Nanobody substitutions against bacterial ribosomal protein uL29

The target, large ribosomal subunit protein uL29: MDMTEIRQFNIEELLSKLKETRKEHMDLRFKKASMQLSDTTQIKKIKKDIARLETRLTELRFLKGDNDDASK

The starting nanobody: QVQLQESGGGLVQPGGSLRLSCAASGSVSSIIVMGWYRQPPGKQREWVATISRRGKTMYADSVKGRFAISRDNAKNTVYLQMNDLKPEDTAVYYCNAISETSSSWGQGTQVTVSS

Co-folded model of the target and the binder:
Amino acid sequence: MDMTEIRQFNIEELLSKLKETRKEHMDLRFKKASMQLSDTTQIKKIKKDIARLETRLTELRFLKGDNDDASK
Amino acid sequence: QVQLQESGGGLVQPGGSLRLSCAASGSVSSIIVMGWYRQPPGKQREWVATISRRGKTMYADSVKGRFAISRDNAKNTVYLQMNDLKPEDTAVYYCNAISETSSSWGQGTQVTVSS
């Protein structure tokens, strides 16, 4: 998932996508612990996706709050 | 919901300039950021520039120094000034608005840079 795709999500979509992606991360960790995962690079990729989503969510929440503080 | 209407596209020679406009209507007070994306022929849509309500701007590396995004809050309109245009800037340009619960897109405006 690249930043162009992530920039298009609103806050509600980012929260939903984070929930889905965190669930996928846990499922991959379970498969690895059960020796059912043949491509462990998927865990690294999913962790990077989570970090990018969290960063964008924080950015949008900051900008939303900044707009609300623009009383002058 | 937010409605977006782009305008200002057209045909221009390399080195030329165009100014795109995006007028927002509807629930405009809910918009957190507005921006421009573009889709070159046969390629995926790519980010170009973003502006916050307070006027903070961000640009893709490929357009820095050549493009300038600005806004007129009284008109709820965002502009993209495109200078020193190159053939690789040829694309359909889309305006986008992000709020807490919605993401809105315009219909696009064609920019063609050709001799």

The site spans two mostly helical stretches of the target, Thr4 to Glu13, with Phe9 and Asn10 in a loop, and Arg56 to Ala70. The nanobody meets it with its three CDR loops and framework residues Tyr37, Trp47 and Trp105. Both chains are numbered sequentially, without an antibody numbering scheme.

All structures and binding effects here, however plausible, are computed rather than measured. Each variant is made from and compared with the baseline, the best design so far.

Variant 1 makes S102N and S103K in CDR3. Binder Ser102 grazes target Asn10, and binder Ser103 hydrogen-bonds to the backbone of target Gln8. Would you estimate that binding improves, suffers or holds?

Result: It likely holds, and the baseline stays. Binder Asn102 still only grazes the target, while Lys103 trades the hydrogen bond for a salt bridge with target Glu13. One polar contact may simply offset the other.

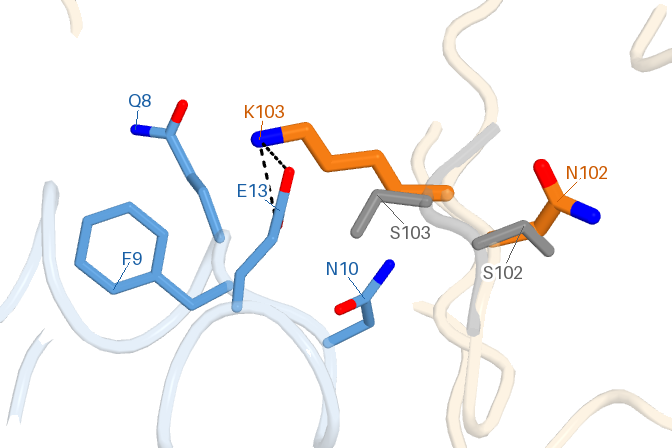
S103K and S102N near target Gln8, Asn10 and Glu13, with old side chains gray, new ones orange and target residues blue. Only one of the repeated predictions is pictured each time, with dashes for its possible hydrogen bonds; a bond that most other predictions lack is treated as absent in the text.

Variant 2 makes M58H in CDR2 and T101N in CDR3. Binder Met58 brushes target Glu59, while Thr101 lies against target Glu12 and forms a backbone hydrogen bond to target Asn10. Better binder, worse binder or equivalent?

Result: Predicted equivalent, so neither substitution is kept. Binder His58 finds no lasting contact, and Asn101 preserves the threonine's interactions. Little seems at stake, since the methionine contact is marginal and a backbone bond can survive a side-chain change.

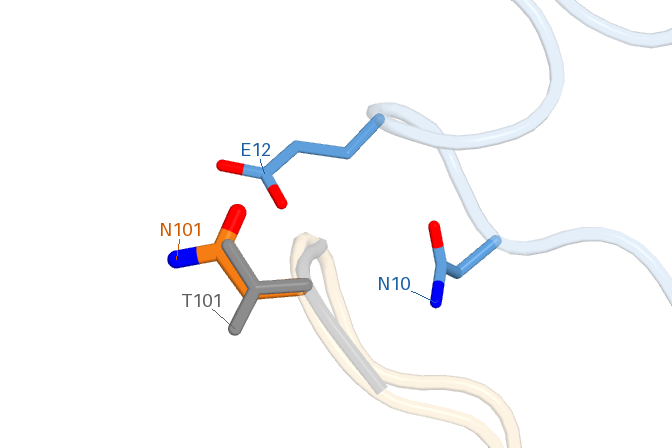
T101N beside target Asn10 and Glu12.

Variant 3 makes R54F, S102T and S103L. Binder Arg54, in CDR2, rests against target Asp66 and Ala70 and pairs with the aspartate's charge; the two serines face target Asn10 and Gln8. What happens to binding?

Result: It is predicted to get much weaker, with no reliable placement on the target. Phenylalanine cannot form the salt bridge, and leucine offers no polar group, so either could be responsible.

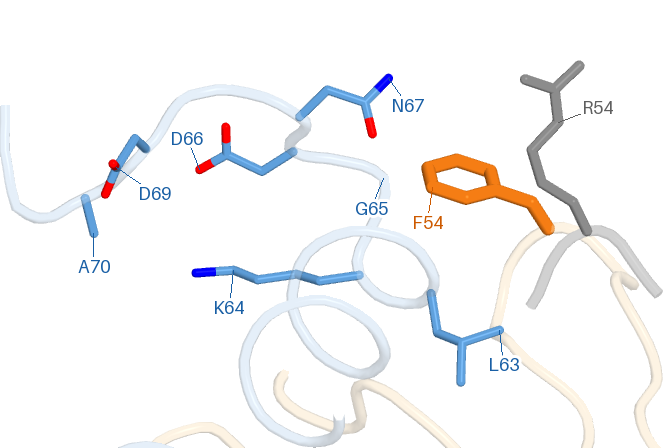
R54F near target Asp66, Asn67 and Ala70.

Variant 4 makes R54K, I98N and S103N. Binder Arg54 pairs with target Asp66, Ser103 bonds to target Gln8, and Ile98, in CDR3, nestles against target Gln8, Asn10 and Leu60. Is this a stronger binder than the baseline?

Result: No, it is predicted to be far weaker, and its position is uncertain. Lysine keeps the charge at binder position 54 and asparagine keeps 103 polar, so losing the hydrophobic Ile98 is the leading, though unproven, suspect.

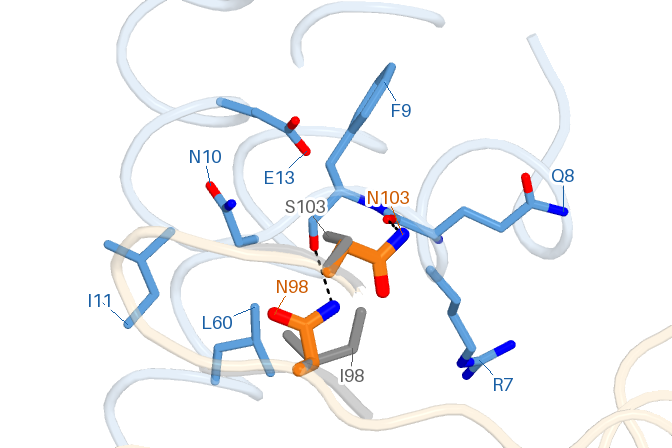
I98N and S103N near target Gln8, Asn10, Glu13 and Leu60.

Variant 5 makes I32F, M58V and S102R. Binder Ile32, in CDR1, sits against target Ile11, Leu63 and Lys64, with a backbone hydrogen bond to target Asn67. Binder Met58 and Ser102 make only glancing contacts. Is this an improvement or a regression?

Result: A large predicted regression, with no dependable binding arrangement. An aromatic ring may be too bulky for the isoleucine's niche, though the other substitutions could contribute.

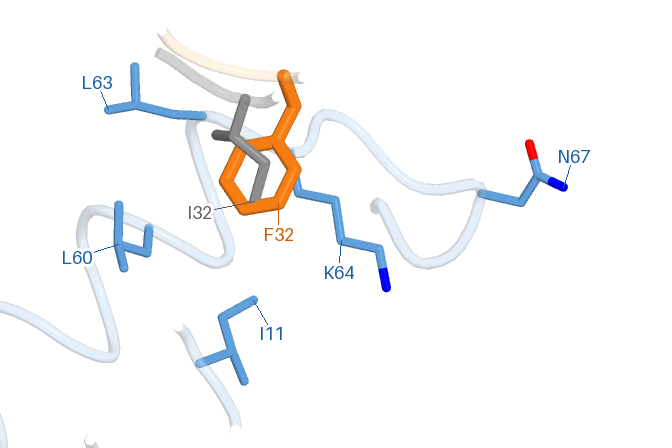
I32F among target Ile11, Leu60, Leu63 and Lys64.

Variant 6 makes I32T and S103F, replacing the binder isoleucine beside target Ile11 and Leu63 and the serine bonded to target Gln8. Is it an upgrade or a downgrade?

Result: A steep predicted downgrade, with no convincing complex. Threonine brings a hydroxyl to a hydrophobic patch and phenylalanine brings a nonpolar ring to a polar one, so both may be mismatched.

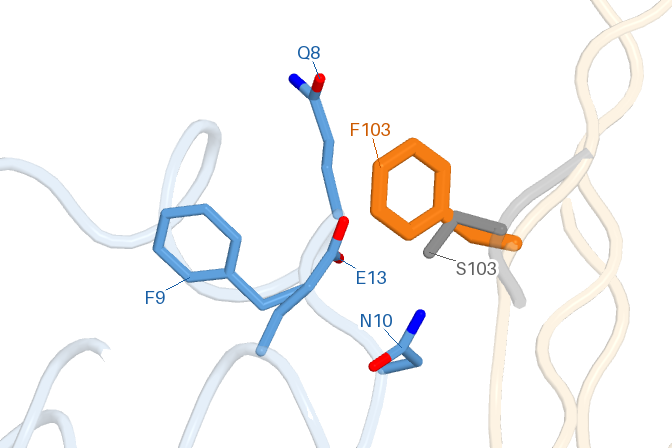
S103F near target Gln8, Asn10 and Glu13, with the variant laid onto the baseline's pose.

Variant 7 makes M58E, S99L and S103N. Binder Met58 brushes target Glu59, Ser99 in CDR3 skims target Asn10 and Ile11, and Ser103 bonds to the target Gln8 backbone. Is binding likely to improve, suffer or hold?

Result: It likely improves, and all three substitutions enter the baseline. Binder Glu58 forms a salt bridge with target Arg7, despite the like charge of target Glu59 nearby. Binder Asn103 keeps the Gln8 bond and adds hydrogen bonds to target Asn10 and Glu13, as suits an amide that both donates and accepts. Binder Leu99 remains peripheral. The new polar contacts probably explain the gain, though their shares cannot be separated. Asn103 also appears in variant 4, which points to the other substitutions there.

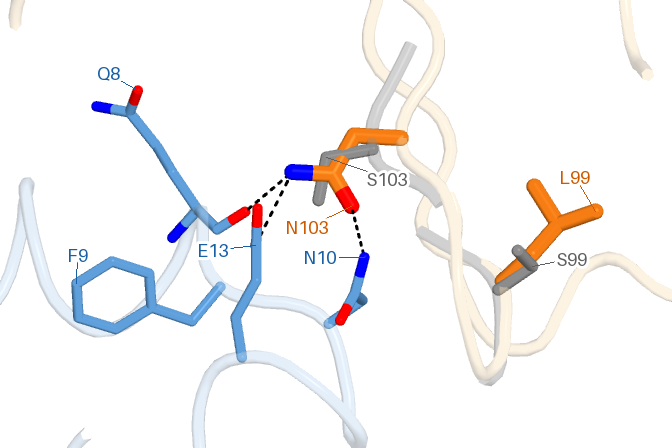
S103N and S99L near target Gln8, Asn10 and Glu13.

Variant 8 makes S52A in CDR2 and E100Y in CDR3. Binder Ser52 just reaches target Leu63. Binder Glu100 bonds backbone to backbone with target Ile11 and Glu12, lies along target Ile11 and Lys64, and forms a salt bridge with that lysine. Better binder, worse binder or equivalent?

Result: A worse binder by prediction, so it is set aside. Binder Ala52 settles against target Leu63, and Val33 gains contact with target Leu60. Binder Tyr100 keeps the backbone bonds and packing, but the salt bridge goes, as does the bond from binder Ile32 to target Asn67. The polar losses apparently outweigh the added packing.

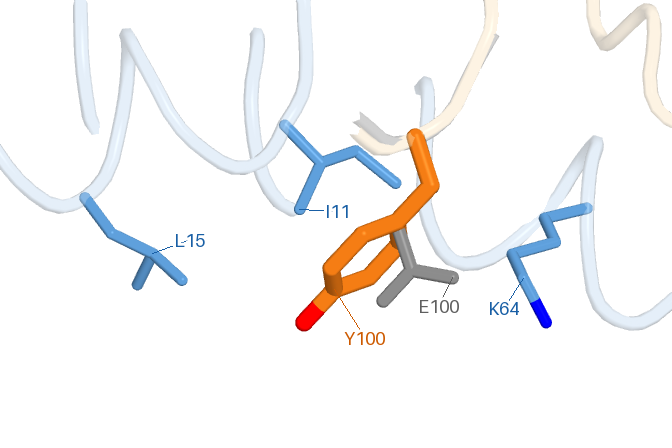
E100Y near target Ile11, Leu15 and Lys64.

Variant 9 makes I31Q in CDR1 and E100N. Binder Ile31 has a backbone hydrogen bond to target Asn67, and Glu100 engages target Ile11, Glu12 and Lys64. What happens to binding?

Result: It is predicted to weaken, and the baseline stays. Binder Gln31 keeps its bond. Binder Asn100 keeps the backbone pairing but loses the salt bridge and the packing against target Ile11. Two weaker variants now lack that bridge, suggesting the negative charge matters.

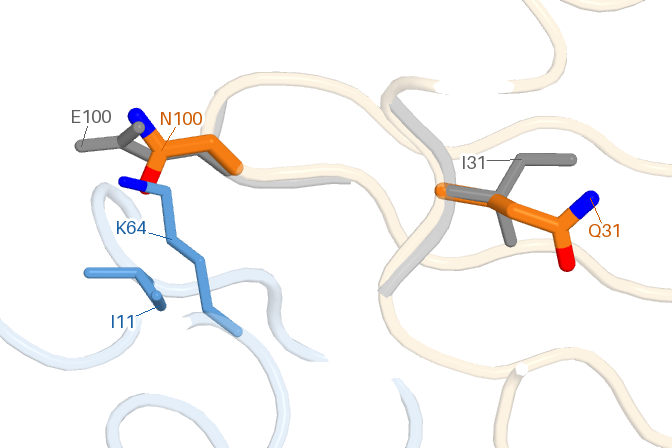
E100N and I31Q with target Ile11 and Lys64.

Variant 10 makes I32P, E100R and N103L. Binder Ile32 occupies the patch around target Leu63, Glu100 pairs with target Lys64, and Asn103 bonds to target Gln8, Asn10 and Glu13. Is this a stronger binder than the baseline?

Result: No, far weaker by prediction, with no trustworthy pose. Each substitution has a plausible cost: proline constrains the backbone, arginine sets a positive charge beside a lysine, and leucine's side chain cannot hydrogen-bond.

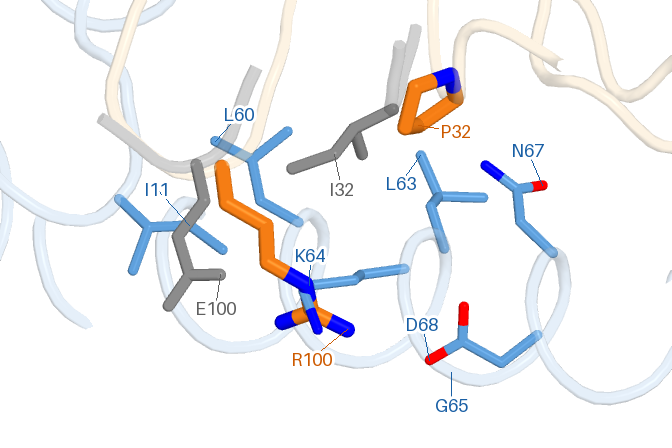
E100R and I32P near target Ile11, Leu63, Lys64 and Asn67, with the variant laid onto the baseline's pose.

Variant 11 makes S52D, E58F and E100S. Binder Ser52 grazes target Leu63, while Glu58 and Glu100 pair with target Arg7 and Lys64, respectively. Is this an improvement or a regression?

Result: A severe predicted regression, leaving the binding arrangement unresolved. Removing both glutamates while placing a charge beside a leucine probably compounds the costs.

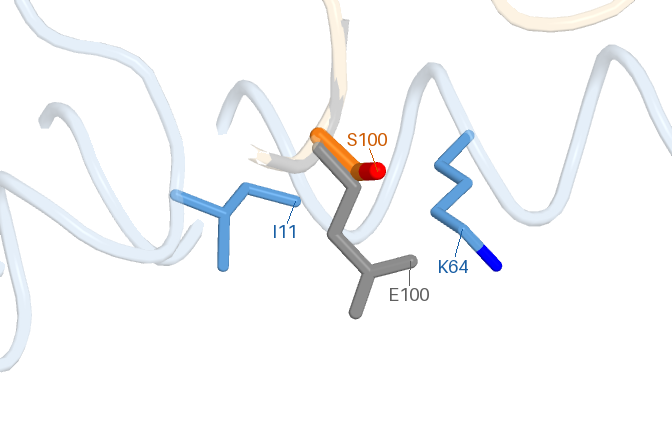
E100S near target Ile11 and Lys64, with the variant laid onto the baseline's pose.

Variant 12 makes S52N and N103D. Binder Ser52 lies at the edge of target Leu63, and Asn103 bonds to target Gln8, Asn10 and Glu13. Is it an upgrade or a downgrade?

Result: A large predicted downgrade, with no reliable placement. Aspartate resembles asparagine in shape, but lacks its hydrogen-bond donor and may repel target Glu13. The larger residue at binder position 52 could also interfere.

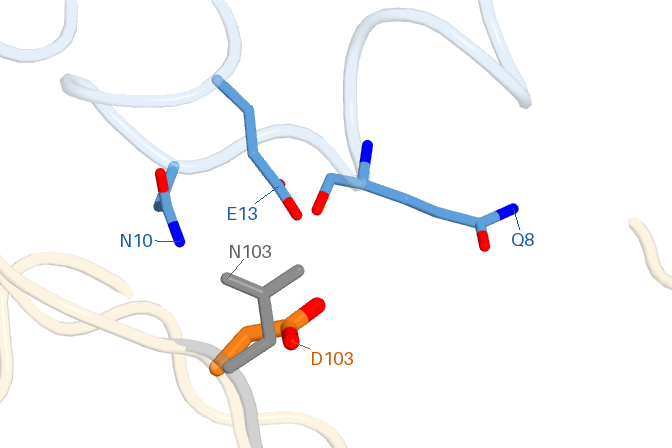
N103D near target Gln8, Asn10 and Glu13, with the variant laid onto the baseline's pose.

Variant 13 makes I32E, S102H and N103L. Binder Ile32 contacts target Ile11, Leu63 and Lys64, Ser102 grazes target Asn10, and Asn103 bonds to that asparagine and its neighbors. Would you expect binding to improve, suffer or hold?

Result: It likely suffers badly, and no credible complex emerges. A charge in the hydrophobic patch and a leucine among polar partners are both reasonable explanations.

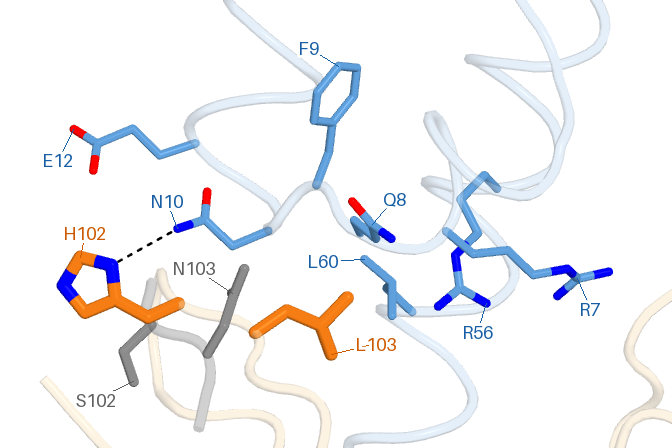
N103L and S102H near target Gln8, Phe9, Asn10 and Glu12.

Variant 14 makes R53N and I98W. Binder Arg53, in CDR2, leans on target Asn67, and Ile98 now rests against target Gln8 and Asn10. Better binder, worse binder or equivalent?

Result: A much worse binder by prediction, with an uncertain pose. Tryptophan may overfill the isoleucine's space, although its effect is not isolated from R53N.

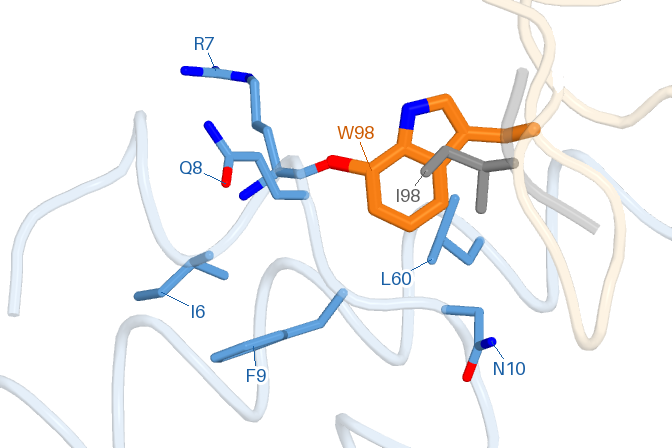
I98W near target Gln8, Asn10 and Leu60.

Variant 15 makes S52G, R54Y and E100D. Binder Ser52 brushes target Leu63, and Glu100 pairs with target Lys64. Binder Arg54 touches target Ala70 and holds target Asp66 by both charge and backbone. What happens to binding?

Result: It is predicted to fall sharply, with no dependable arrangement. Tyrosine gives up the positive charge, the shorter aspartate may not reach the lysine, and glycine may loosen CDR2.

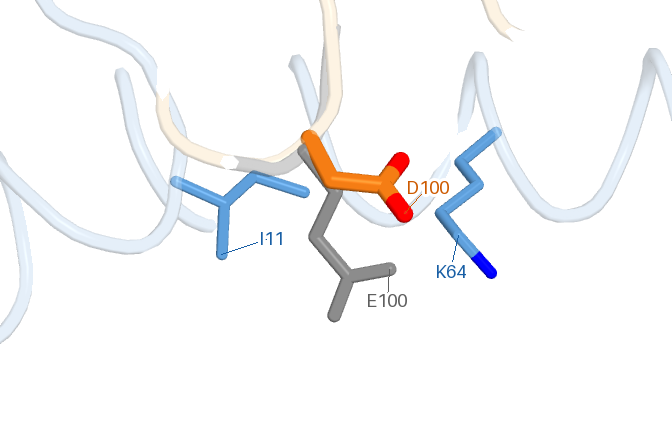
E100D near target Ile11 and Lys64, with the variant laid onto the baseline's pose.

Variant 16 makes R53W and N103D. Binder Arg53 lies against target Asn67, and Asn103 bonds to target Gln8, Asn10 and Glu13. Is this a stronger binder than the baseline?

Result: No, it is predicted to be far weaker and cannot be placed with confidence. N103D now shows this outcome with two different partners, strengthening the case against an acid near target Glu13, though tryptophan's bulk may also hurt.

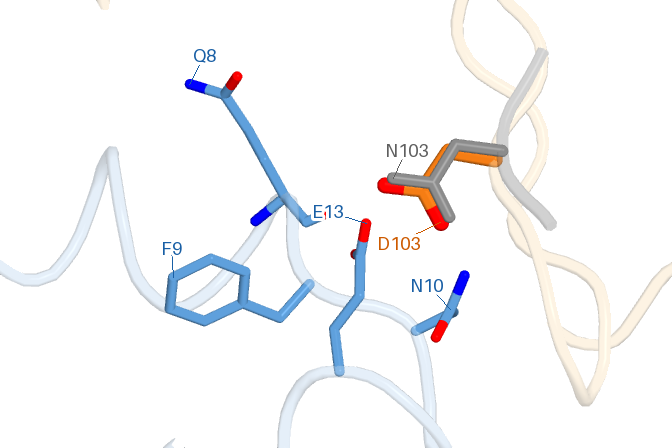
N103D beside target Gln8, Phe9, Asn10 and Glu13, with the variant laid onto the baseline's pose.

Variant 17 makes R54K and E58Q. Binder Arg54 holds target Asp66, and Glu58 pairs with target Arg7 while sitting close to target Glu59. Is this an improvement or a regression?

Result: Neither; predicted binding is on par, and the baseline stays. Binder Lys54 loses the hydrogen bond to the target Asp66 backbone but keeps the salt bridge and packing. Binder Gln58 exchanges its salt bridge for a hydrogen bond to target Glu59, and relief of repulsion may balance that loss. The tolerance of lysine further implicates I98N in variant 4.

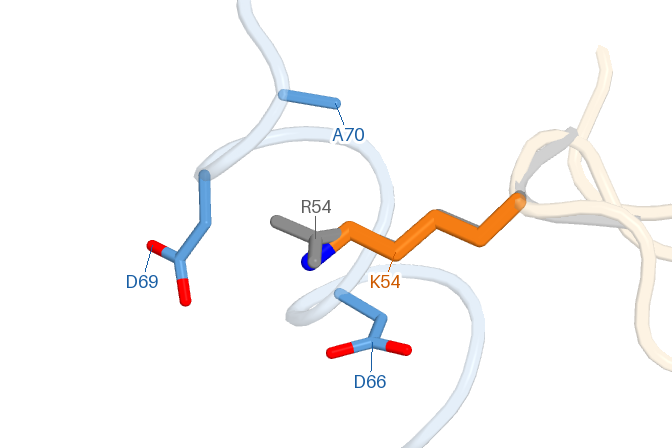
R54K near target Asp66, Asp69 and Ala70.

Variant 18 makes R53G and K56R in CDR2. Binder Arg53 leans on target Asn67, while Lys56 has no persistent contact. Is it an upgrade or a downgrade?

Result: A predicted upgrade, and both substitutions join the baseline. Binder Gly53 and its neighbor Arg54 gain backbone hydrogen bonds to target Asn67. Binder Arg56 lies against target Phe62 and forms a salt bridge with target Asp66. Glycine may let the loop approach more closely, while arginine's long side chain and flat, charged tip suit both the ring and the acid.

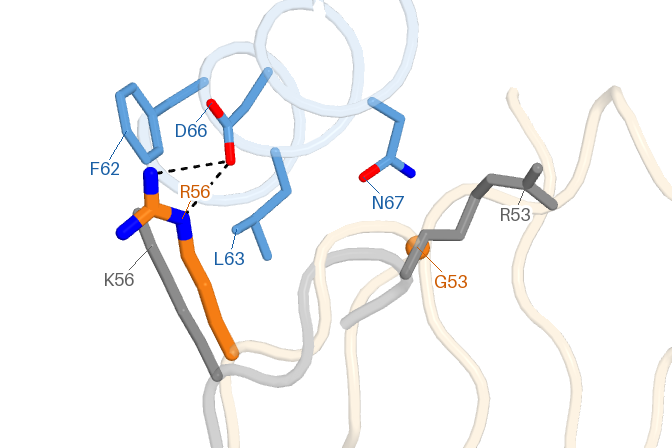
K56R and R53G near target Phe62, Asp66 and Asn67.

Variant 19 makes T50I and G53R in CDR2. Binder Thr50 grazes target Arg7, and the Gly53 backbone bonds to target Asn67. Is binding likely to improve, suffer or hold?

Result: It likely suffers greatly, so neither substitution is kept. Binder Ile50 only skims target Arg7 and Arg56. Binder Arg53 leans on target Asn67 again, and the backbone bonds from positions 53 and 54 disappear. That supports a role for glycine, but earlier baselines tolerate Arg53, so the contacts do not fully explain the size of the drop, and T50I may contribute.

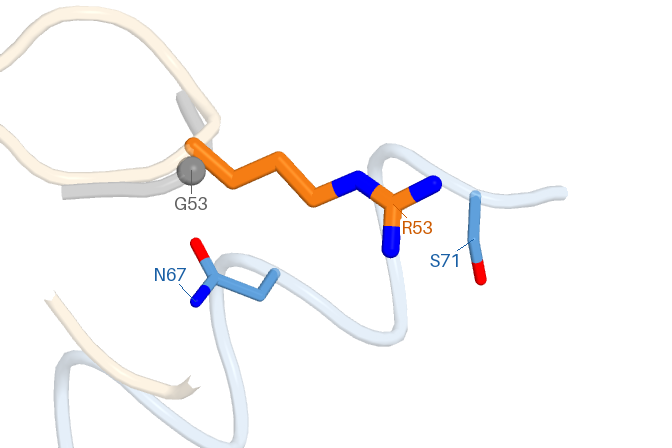
G53R near target Asn67 and Ser71.

The best design overall is variant 18, carrying R53G, K56R, M58E, S99L and S103N. It is predicted to bind far better than the starting nanobody, with moderate confidence in the modelled interface.

Its sequence: QVQLQESGGGLVQPGGSLRLSCAASGSVSSIIVMGWYRQPPGKQREWVATISGRGRTEYADSVKGRFAISRDNAKNTVYLQMNDLKPEDTAVYYCNAILETSNSWGQGTQVTVSS

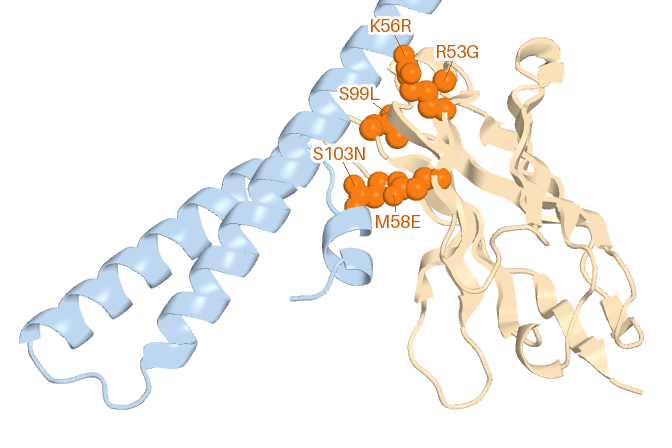
The whole final complex, with the target pale blue, the binder pale orange and side chains that differ from the start as orange spheres.

Against this target, the predictions favor aliphatic packing surrounded by well-matched polar contacts, although every variant combines substitutions and single-position preferences remain inferences. Binder Ile32 covers target Ile11, Leu60, Leu63 and Lys64, helped by binder Val33, while binder Ile98 fits against target Gln8 and Asn10. Every variant replacing either isoleucine is predicted to bind far worse. The framework's Tyr37, Trp47 and Trp105 cover target Thr4, Arg7 and Gln8 but are never varied.

In CDR3, the predictions favor glutamate at 100 for target Lys64, backbone bonds from 100 and 101 to target Asn10 through Glu12, and asparagine at 103. In CDR2, they favor glycine at 53 for backbone access to target Asn67, and positive residues facing target Asp66: arginine or lysine at 54 and arginine at 56. Binder position 58 accepts glutamate or glutamine. They disfavor bulky, polar or proline replacements for the isoleucines, acidic or hydrophobic residues at 103, aromatic residues at 54, and giving up Glu100.